Q: The target is a DNA-binding helix-turn-helix protein.

Target sequence: MSEFNTRLTDLRENKGWSKTYVAKAVGLKSMQTYANWEYGRTEPDFKMLTKIAKLFDVSTDYLLSGNKDKQPKEADLADQETVFTYEGEKISSEDLKYIKRILRGGKA

Starting minibinder: SAIKEMLEFIAKSIVNLLNEAPAPDDVEENKKEIIAALNTFDREKLRKNMAEFIAGVSDPDIRYDLEELVKEYEEVLSALEAAAAQ

Folding the sequences together gives this model.
């Protein structure tokens, strides 16, 4: 049975994302806060858990329990592209694409 | 700009990780030099001092994360410099 921290690592690696990218995308002030969640040293609060679930397109129930059959709670049709925020500030979709490319392309 | 904000985020992440890393006293000066290099955008000083600091760090997760952050810092700094040359 996988733990929350291991599921988080698996989700990120399946997307091909760095810890730095995920930390920035969910609005953290440093990568280390995110990394400690993956290492099992700390846990996100419920508000942050919702952001993580949305970023990875999974349910919070899957994150907490590991139920892989759980569909995201989003509507079947995306109403528009999701805009990620940092502490109430938006990151434009162009900037996000560029940052994703930089950080993804640098990962072995 | 978003590029500059990402560079600052990476630099802050490095500093936080340096402060959390258990490392012997003989690499404390390297930590100070890393922070200085981040403040002056000095790749050579960053790379050299980070390599020396990492050699003193026993936690493989911390070593890996520091190596990744330095790579990301250099990539984003290059992107920032390219944008500024416009």
């Amino acid at each position: 049975m996988s733990e929350f921290n291991t599921r988080l690592t698996d989700l990120r690696e399946n997307k091909g994302w760095s810890k730095t990218y995920v930390a920035k995308a969910v609005g953290l002030k440093s990568m280390q806060t995110y990394a400690n969640w993956e290492y099992g040293r700390t846990e996100p609060d419920f508000k942050m858990l919702t952001k993580i679930a949305k970023l990875f397109d999974v349910s919070t129930d899957y994150l907490l329990s590991g139920n892989k059959d759980k569909q995201p709670k989003e509507a079947d049709l995306a109403d528009q592209e999701t805009v990620f925020t940092y502490e109430g500030e938006k990151i434009s979709s162009e900037d996000l694409k560029y940052i994703k490319r930089i950080l993804r392309g640098g990962k072995a | 700009s978003a590029i500059k904000e990402m560079l600052e985020f990476i630099a802050k992440s490095i500093v936080n990780l340096l402060n959390e890393a258990p490392a012997p006293d003989d690499v404390e000066e390297n930590k100070k030099e890393i922070i200085a290099a981040l403040n002056t955008f000095d790749r050579e000083k960053l790379r050299k001092n980070m390599a020396e600091f990492i050699a003193g760090v026993s936690d493989p997760d911390i070593r890996y994360d520091l190596e990744e952050l330095v790579k990301e810092y250099e990539e984003v700094l290059s992107a920032l410099e390219a944008a500024a040359a416009q």

A: Every structure and outcome here is a model's prediction, not an experimental finding.

Q: Would ordering the binder with I10Y give me a better one than I have now?

A: No, a far worse binder is predicted. I10 only grazes target T20, and with tyrosine there the binder has no reliable placement. The larger, more polar ring may not fit this spot on the binder's helix 1.

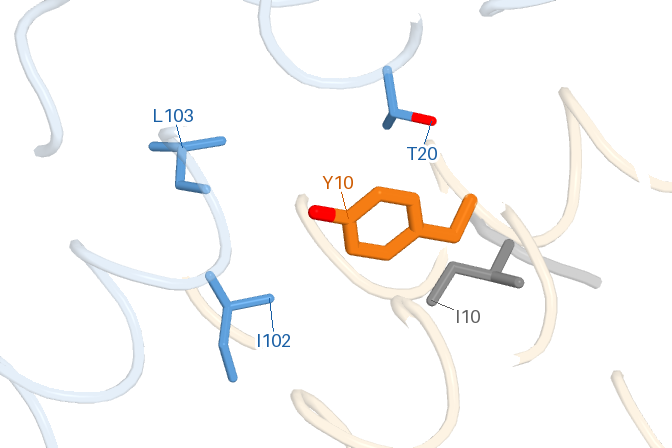
I10Y near target T20, I102 and L103, with the old side chain gray, the new one orange and target residues blue. Each close-up shows one of several predicted models, with close polar atoms joined by dashes; the description keeps to bonds found in a majority of the models.

Q: How would I10S with S13K change engagement with the target?

A: The pair greatly weakens predicted engagement, leaving no dependable pose. Binder S13 rests against target M31 and hydrogen-bonds to its backbone, a close fit that a long lysine probably cannot copy. I10S also removes hydrophobic bulk, so either replacement could be responsible.

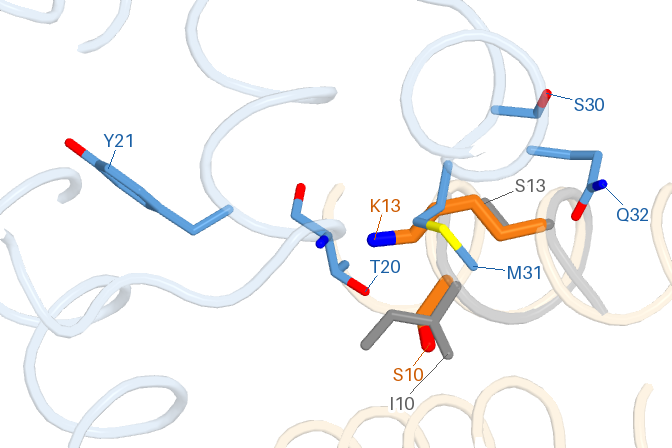
S13K and I10S laid onto the earlier pose, near target T20, S30 and M31.

Q: Rate S13D with L17A: helps, hurts, or neutral?

A: Hurts badly in the prediction, and the docking becomes uncertain. Aspartate puts a charge where binder S13 meets the backbone of target M31, while alanine trims the leucine lying against target Q32. This step cannot separate their effects.

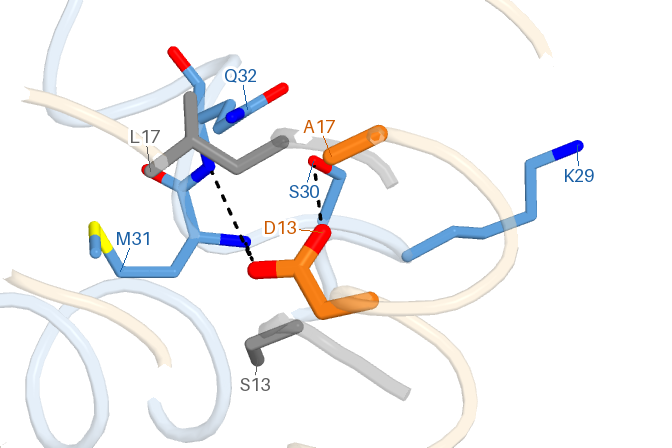
S13D and L17A beside target S30, M31 and Q32.

Q: Can the variant with D61H and E75R out-bind the running best?

A: Yes, it is predicted to, and both replacements carry forward. On the binder's helix 4, H61 meets target Y39 as the aspartate does, but offers a ring. Where E75 only brushes target I102, the longer R75 donates a hydrogen bond to the backbone of target L103 and lies against G105. Either or both may help.

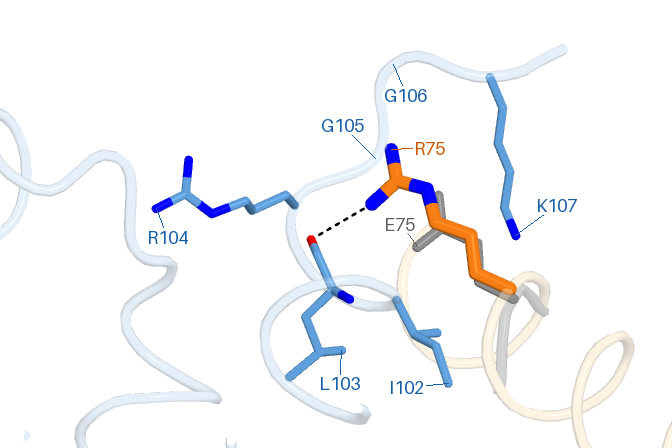
E75R beside target I102, L103 and G105.

Q: Will the target be bound less tightly after L69N and V76D?

A: Yes, far less tightly, by prediction. N69 still touches target M31 and adds a hydrogen bond to Q32, but D76 gives up the valine's contact with target I102. The binder shifts, gaining some contacts while its I3 leaves target Y98. Polar side chains seem poor partners for these greasy target residues.

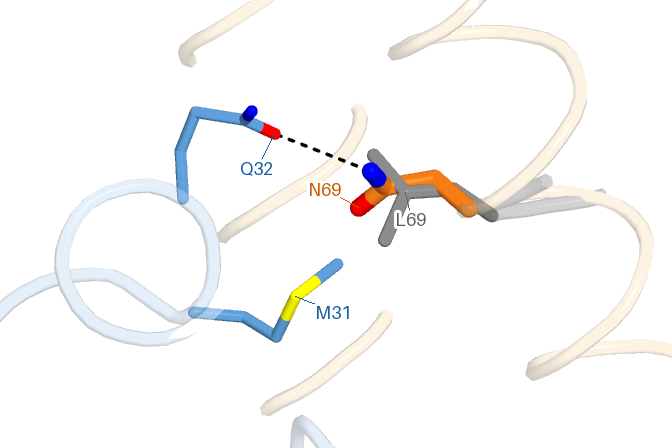
L69N near target M31 and Q32, with the old binder laid onto the new pose.

Q: Is L69H alone harmful or helpful?

A: Very harmful, the prediction suggests. Binder L69 sits against target M31, whereas the histidine variant finds no trustworthy pose. A flexible, nonpolar methionine probably accommodates leucine better than a rigid, polar ring.

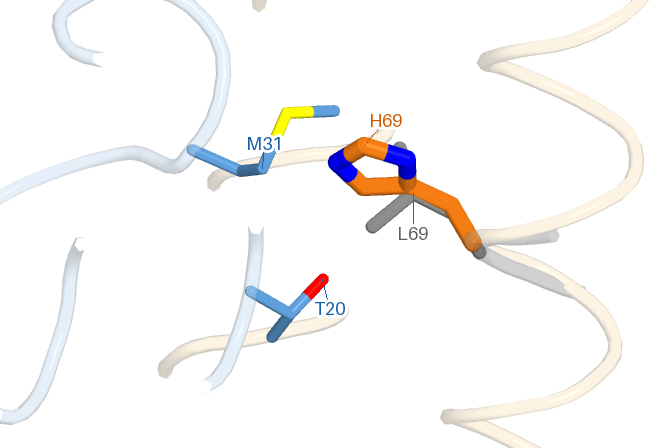
L69H laid onto the earlier pose, near target T20 and M31.

Q: Would ordering A79F give me a better binder?

A: No, an equivalent one is expected, so A79 stays. That helix 4 alanine already touches target I102, and phenylalanine reaches target Y98 as well. The extra hydrophobic contact brings no evident benefit.

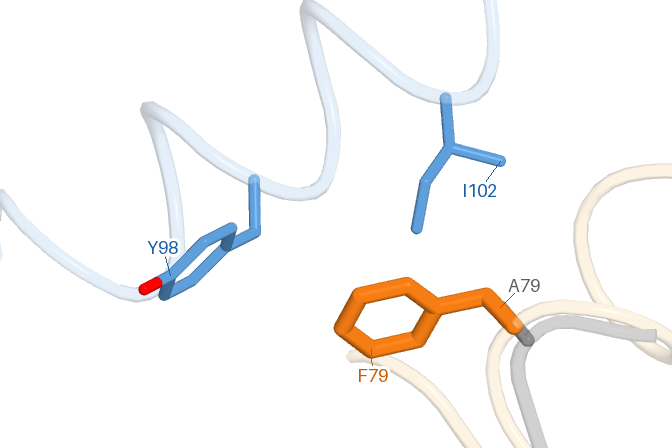
A79F beside target Y98 and I102.

Q: How would N16H change the binder's engagement?

A: It leaves modelled engagement about the same, and N16 stays. The asparagine skims target S30, while histidine settles against S30 and Q32. However, the binder moves, parting its I3 from target Y98 and its M6 from target L103, so gains and losses may cancel.

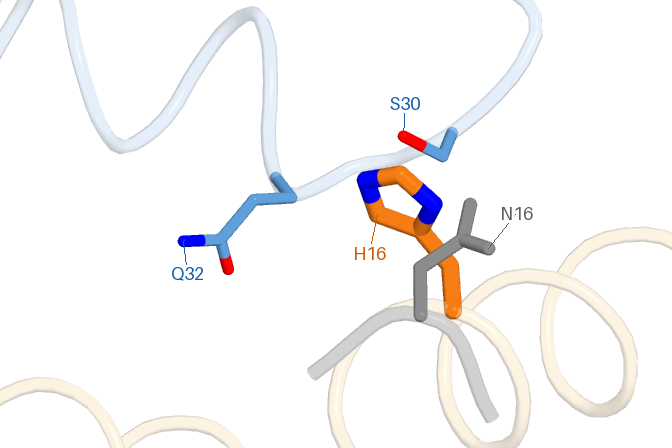
N16H beside target S30 and Q32.

Q: How does V15T rate: helps, hurts, or neutral?

A: Helps, as computed, and it joins the running best. Neither valine nor the similarly shaped but more polar threonine keeps up a target contact from this helix 1 position, so the contacts do not explain the gain.

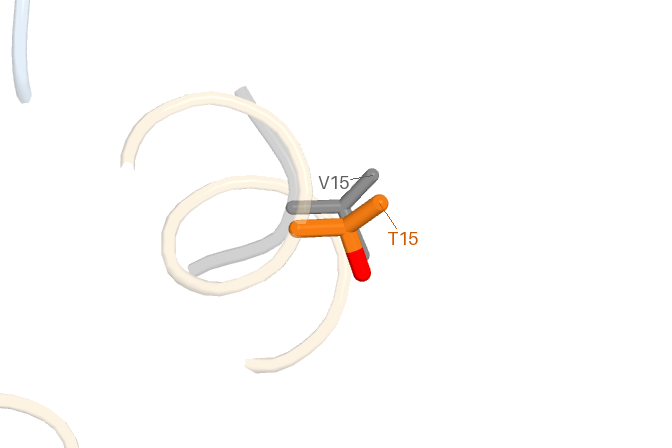
V15T, with no target residue close enough to draw.

Q: Can the I62D variant out-bind the running best?

A: Yes, the prediction says it can, and D62 is kept. The isoleucine on helix 4 has no lasting target contact, but aspartate forms a salt bridge with target R41. That arginine also pairs with binder D59, and it appears to welcome another acidic neighbor.

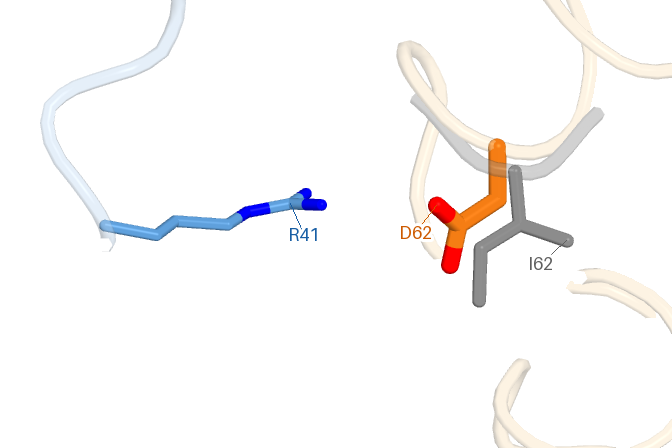
I62D beside target R41.

Q: Will the target be held less tightly after A2Y?

A: Yes, much less tightly in the model. A2, at the start of helix 1, lightly touches target I99. Tyrosine meets target Y86 instead, and the binder repositions, with its K4 against target Y98 and its E5 paired with target K24. The bulky ring may promote a poorer overall arrangement despite these new contacts.

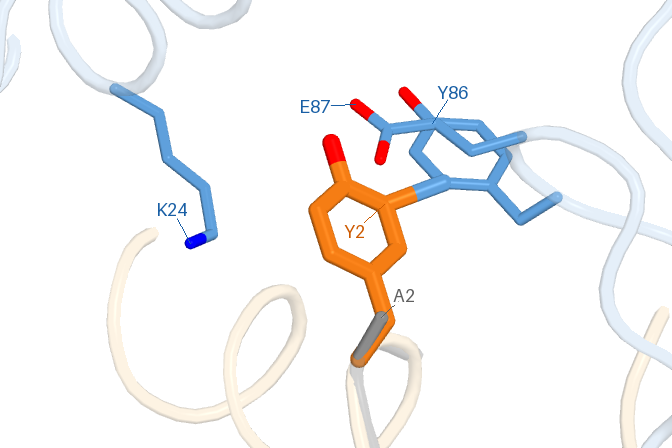
A2Y near target K24, Y86 and E87, with the old binder laid onto the new pose.

Q: Is Y64R harmful or helpful?

A: Neither, going by the prediction, so Y64 remains. This helix 4 tyrosine hardly reaches target K19, and arginine finds no regular partner. Binder R75 gains contact with target G105, but there seems little to lose at position 64 itself.

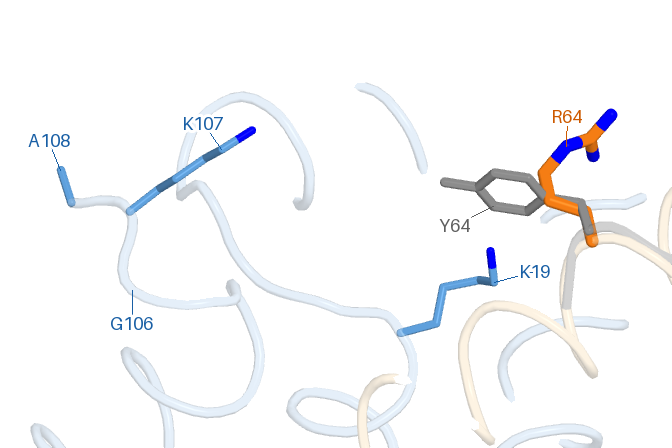
Y64R near target K19, G106, K107 and A108.

Q: Would ordering H61D give me a better binder than I have now?

A: No, a worse one is predicted, and H61 stays. Both side chains lie against target Y39, but restoring aspartate alone shows that histidine is preferred in the running best. Its ring may suit the tyrosine better, or aspartate may crowd negative charge near binder D59 and D62.

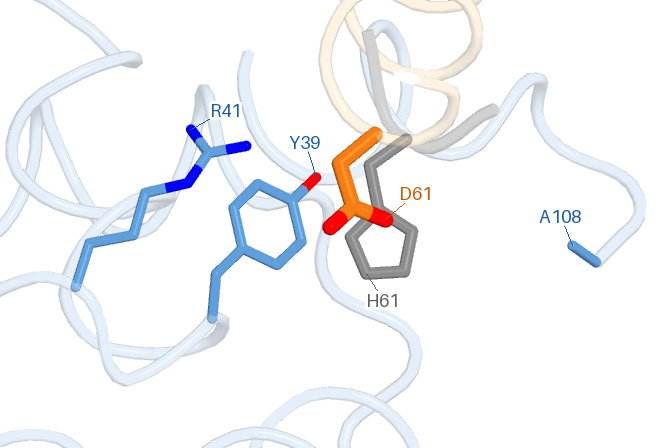
H61D near target Y39 and R41.

Q: How would H61W with L69K change engagement?

A: They sharply weaken computed engagement, and no convincing pose emerges. Tryptophan enlarges the ring facing target Y39, and lysine brings a charge to the hydrophobic contact with target M31. The L69H result makes lysine a plausible culprit, though tryptophan may contribute.

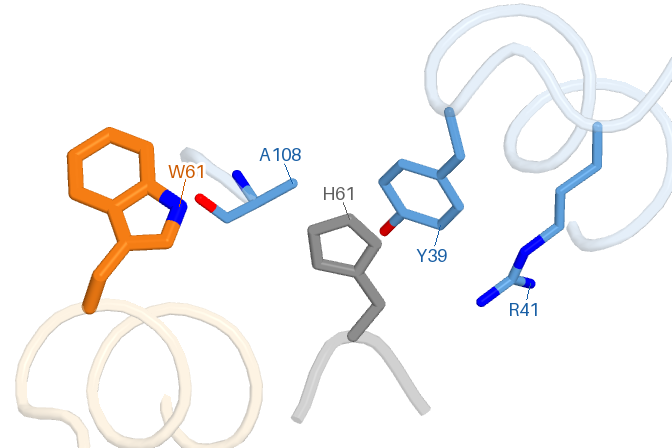
H61W laid onto the earlier pose, near target Y39 and R41.

Q: Rate F9Y with K12R: helps, hurts, or neutral?

A: Hurts, according to the prediction. Binder F9 nestles among target T20, A23, K24 and L28 through M31. Tyrosine loses M31 but hydrogen-bonds to the backbones of K24 and L28. Binder R12 bonds to the backbone of target K29, which K12 only skims. The new bonds may not repay the cost of stripping water from polar groups, though neither replacement is tested alone.

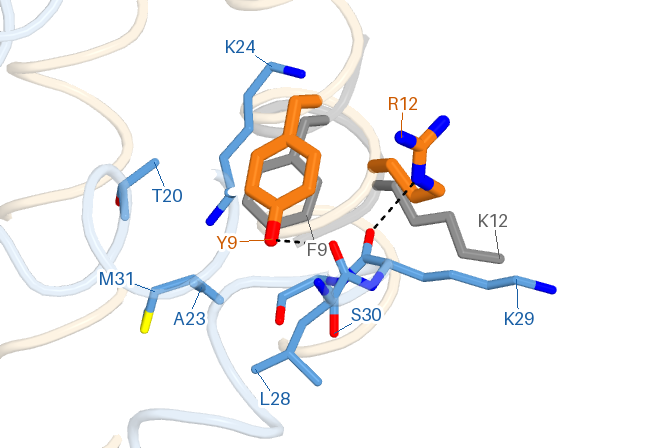
F9Y and K12R among target T20, K24, L28, K29 and M31.

Q: Can the D65E variant out-bind the running best?

A: No, it is predicted to fall far short. Binder D65 forms a salt bridge with target K19, hydrogen-bonds to Y39 and presses against M31 and Y39. Glutamate keeps the charge, yet the placement becomes unreliable. Its extra methylene probably carries the acid out of line with those partners.

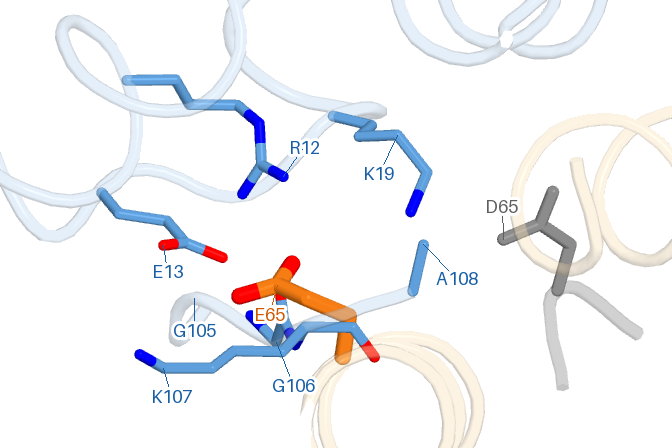
D65E laid onto the earlier pose, near target R12, E13 and K19.

Q: Will the target be bound less tightly after Y64D?

A: No, about equally tightly as modelled, and Y64 is retained. Aspartate loses the faint touch on target K19 and forms no steady salt bridge, while binder R75 again gains contact with target G105. Tolerance of either charge suggests that position 64 is peripheral.

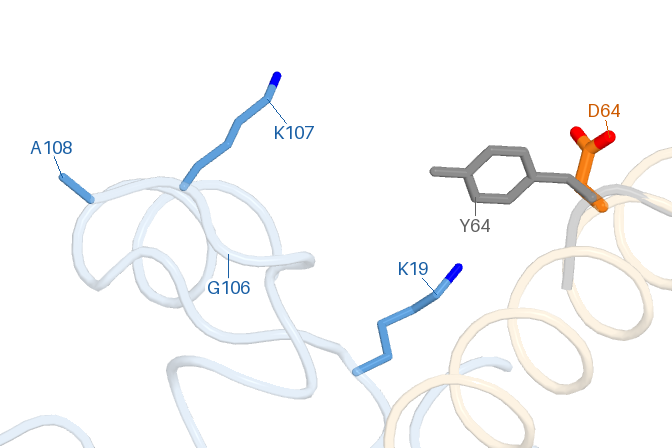
Y64D near target K19, G106, K107 and A108.

Q: Is F9S harmful or helpful?

A: Severely harmful, the model suggests. Serine loses the phenylalanine's whole seat between target T20 and M31, touching target Y86 instead. A small polar side chain presumably cannot fill the space that the ring occupies.

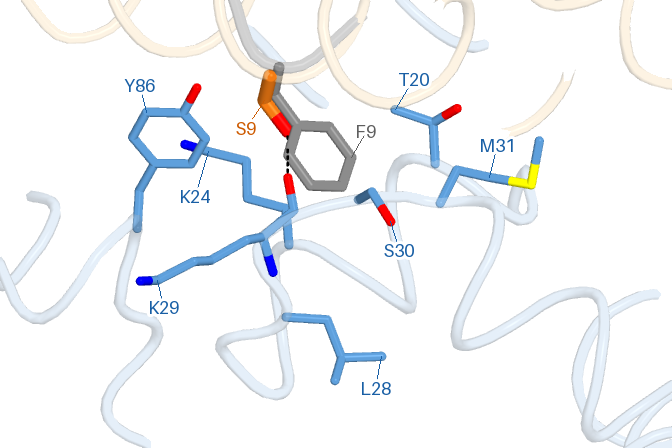
F9S with target T20, K24, M31 and Y86.

Q: Would ordering E20T with P22K give me a better binder?

A: Yes, a better binder is predicted, and both are kept. On helix 1, binder T20 preserves the glutamate's hydrogen bond to target Q32 with a shorter, uncharged side chain, though the packing against Q32 goes. At loop position 22, neither proline nor lysine steadily touches the target. The contacts do not reveal why the pair helps.

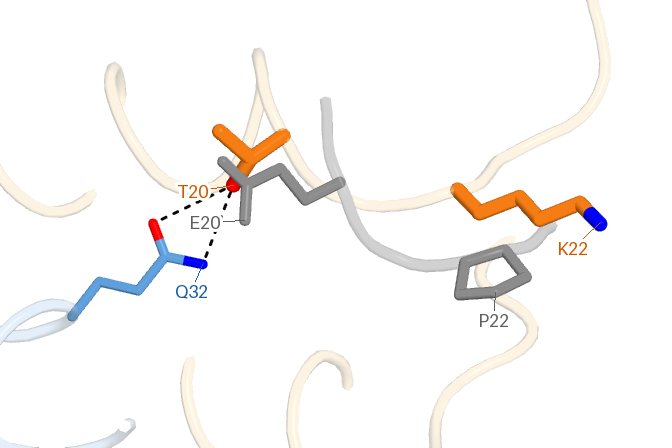
E20T and P22K with target Q32.

Q: Which design comes out best overall?

A: The one carrying V15T, E20T, P22K, D61H, I62D and E75R. It is predicted to bind far better than the start, with a confidently modelled interface.

Its sequence: SAIKEMLEFIAKSITNLLNTAKAPDDVEENKKEIIAALNTFDREKLRKNMAEFIAGVSDPHDRYDLEELVKEYERVLSALEAAAAQ

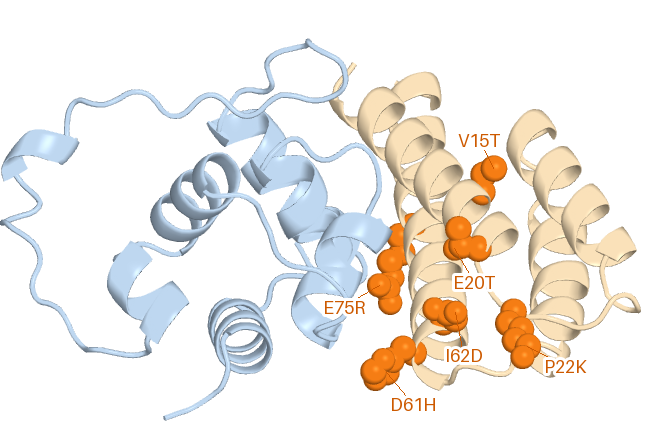
The final complex, with the target pale blue, the binder pale orange and side chains that differ from the start as orange spheres.

Q: What does this target want from a binder?

A: On the binder's helix 1, the predictions favor phenylalanine at 9, seated among target T20, A23, K24, K29 and S30, and a small serine at 13 bonding to the backbone of target M31. They also favor keeping A2 and I10. In the best design, hydrophobic I3 and M6 cover target Y98, I99 and L103, while binder N16, L17 and T20 meet target Q32.

Around helix 4, they favor acids at 59 and 62 for target R41, histidine at 61 for target Y39, aspartate specifically at 65 for target K19 and Y39, and leucine at 69 for target M31. Binder E72 bonds to target S18 and T20, binder R75 reaches the backbone of target L103, and nonpolar V76 and A79 cover target I102. Threonine at 15 is favored without any steady contact, and lysine at 22 only as part of a pair.

The predictions disfavor tyrosine at 2 or 10, serine at 9, a longer acid at 65, and polar or charged residues at 69. Added contacts alone are a poor guide, especially when the binder shifts as it makes them.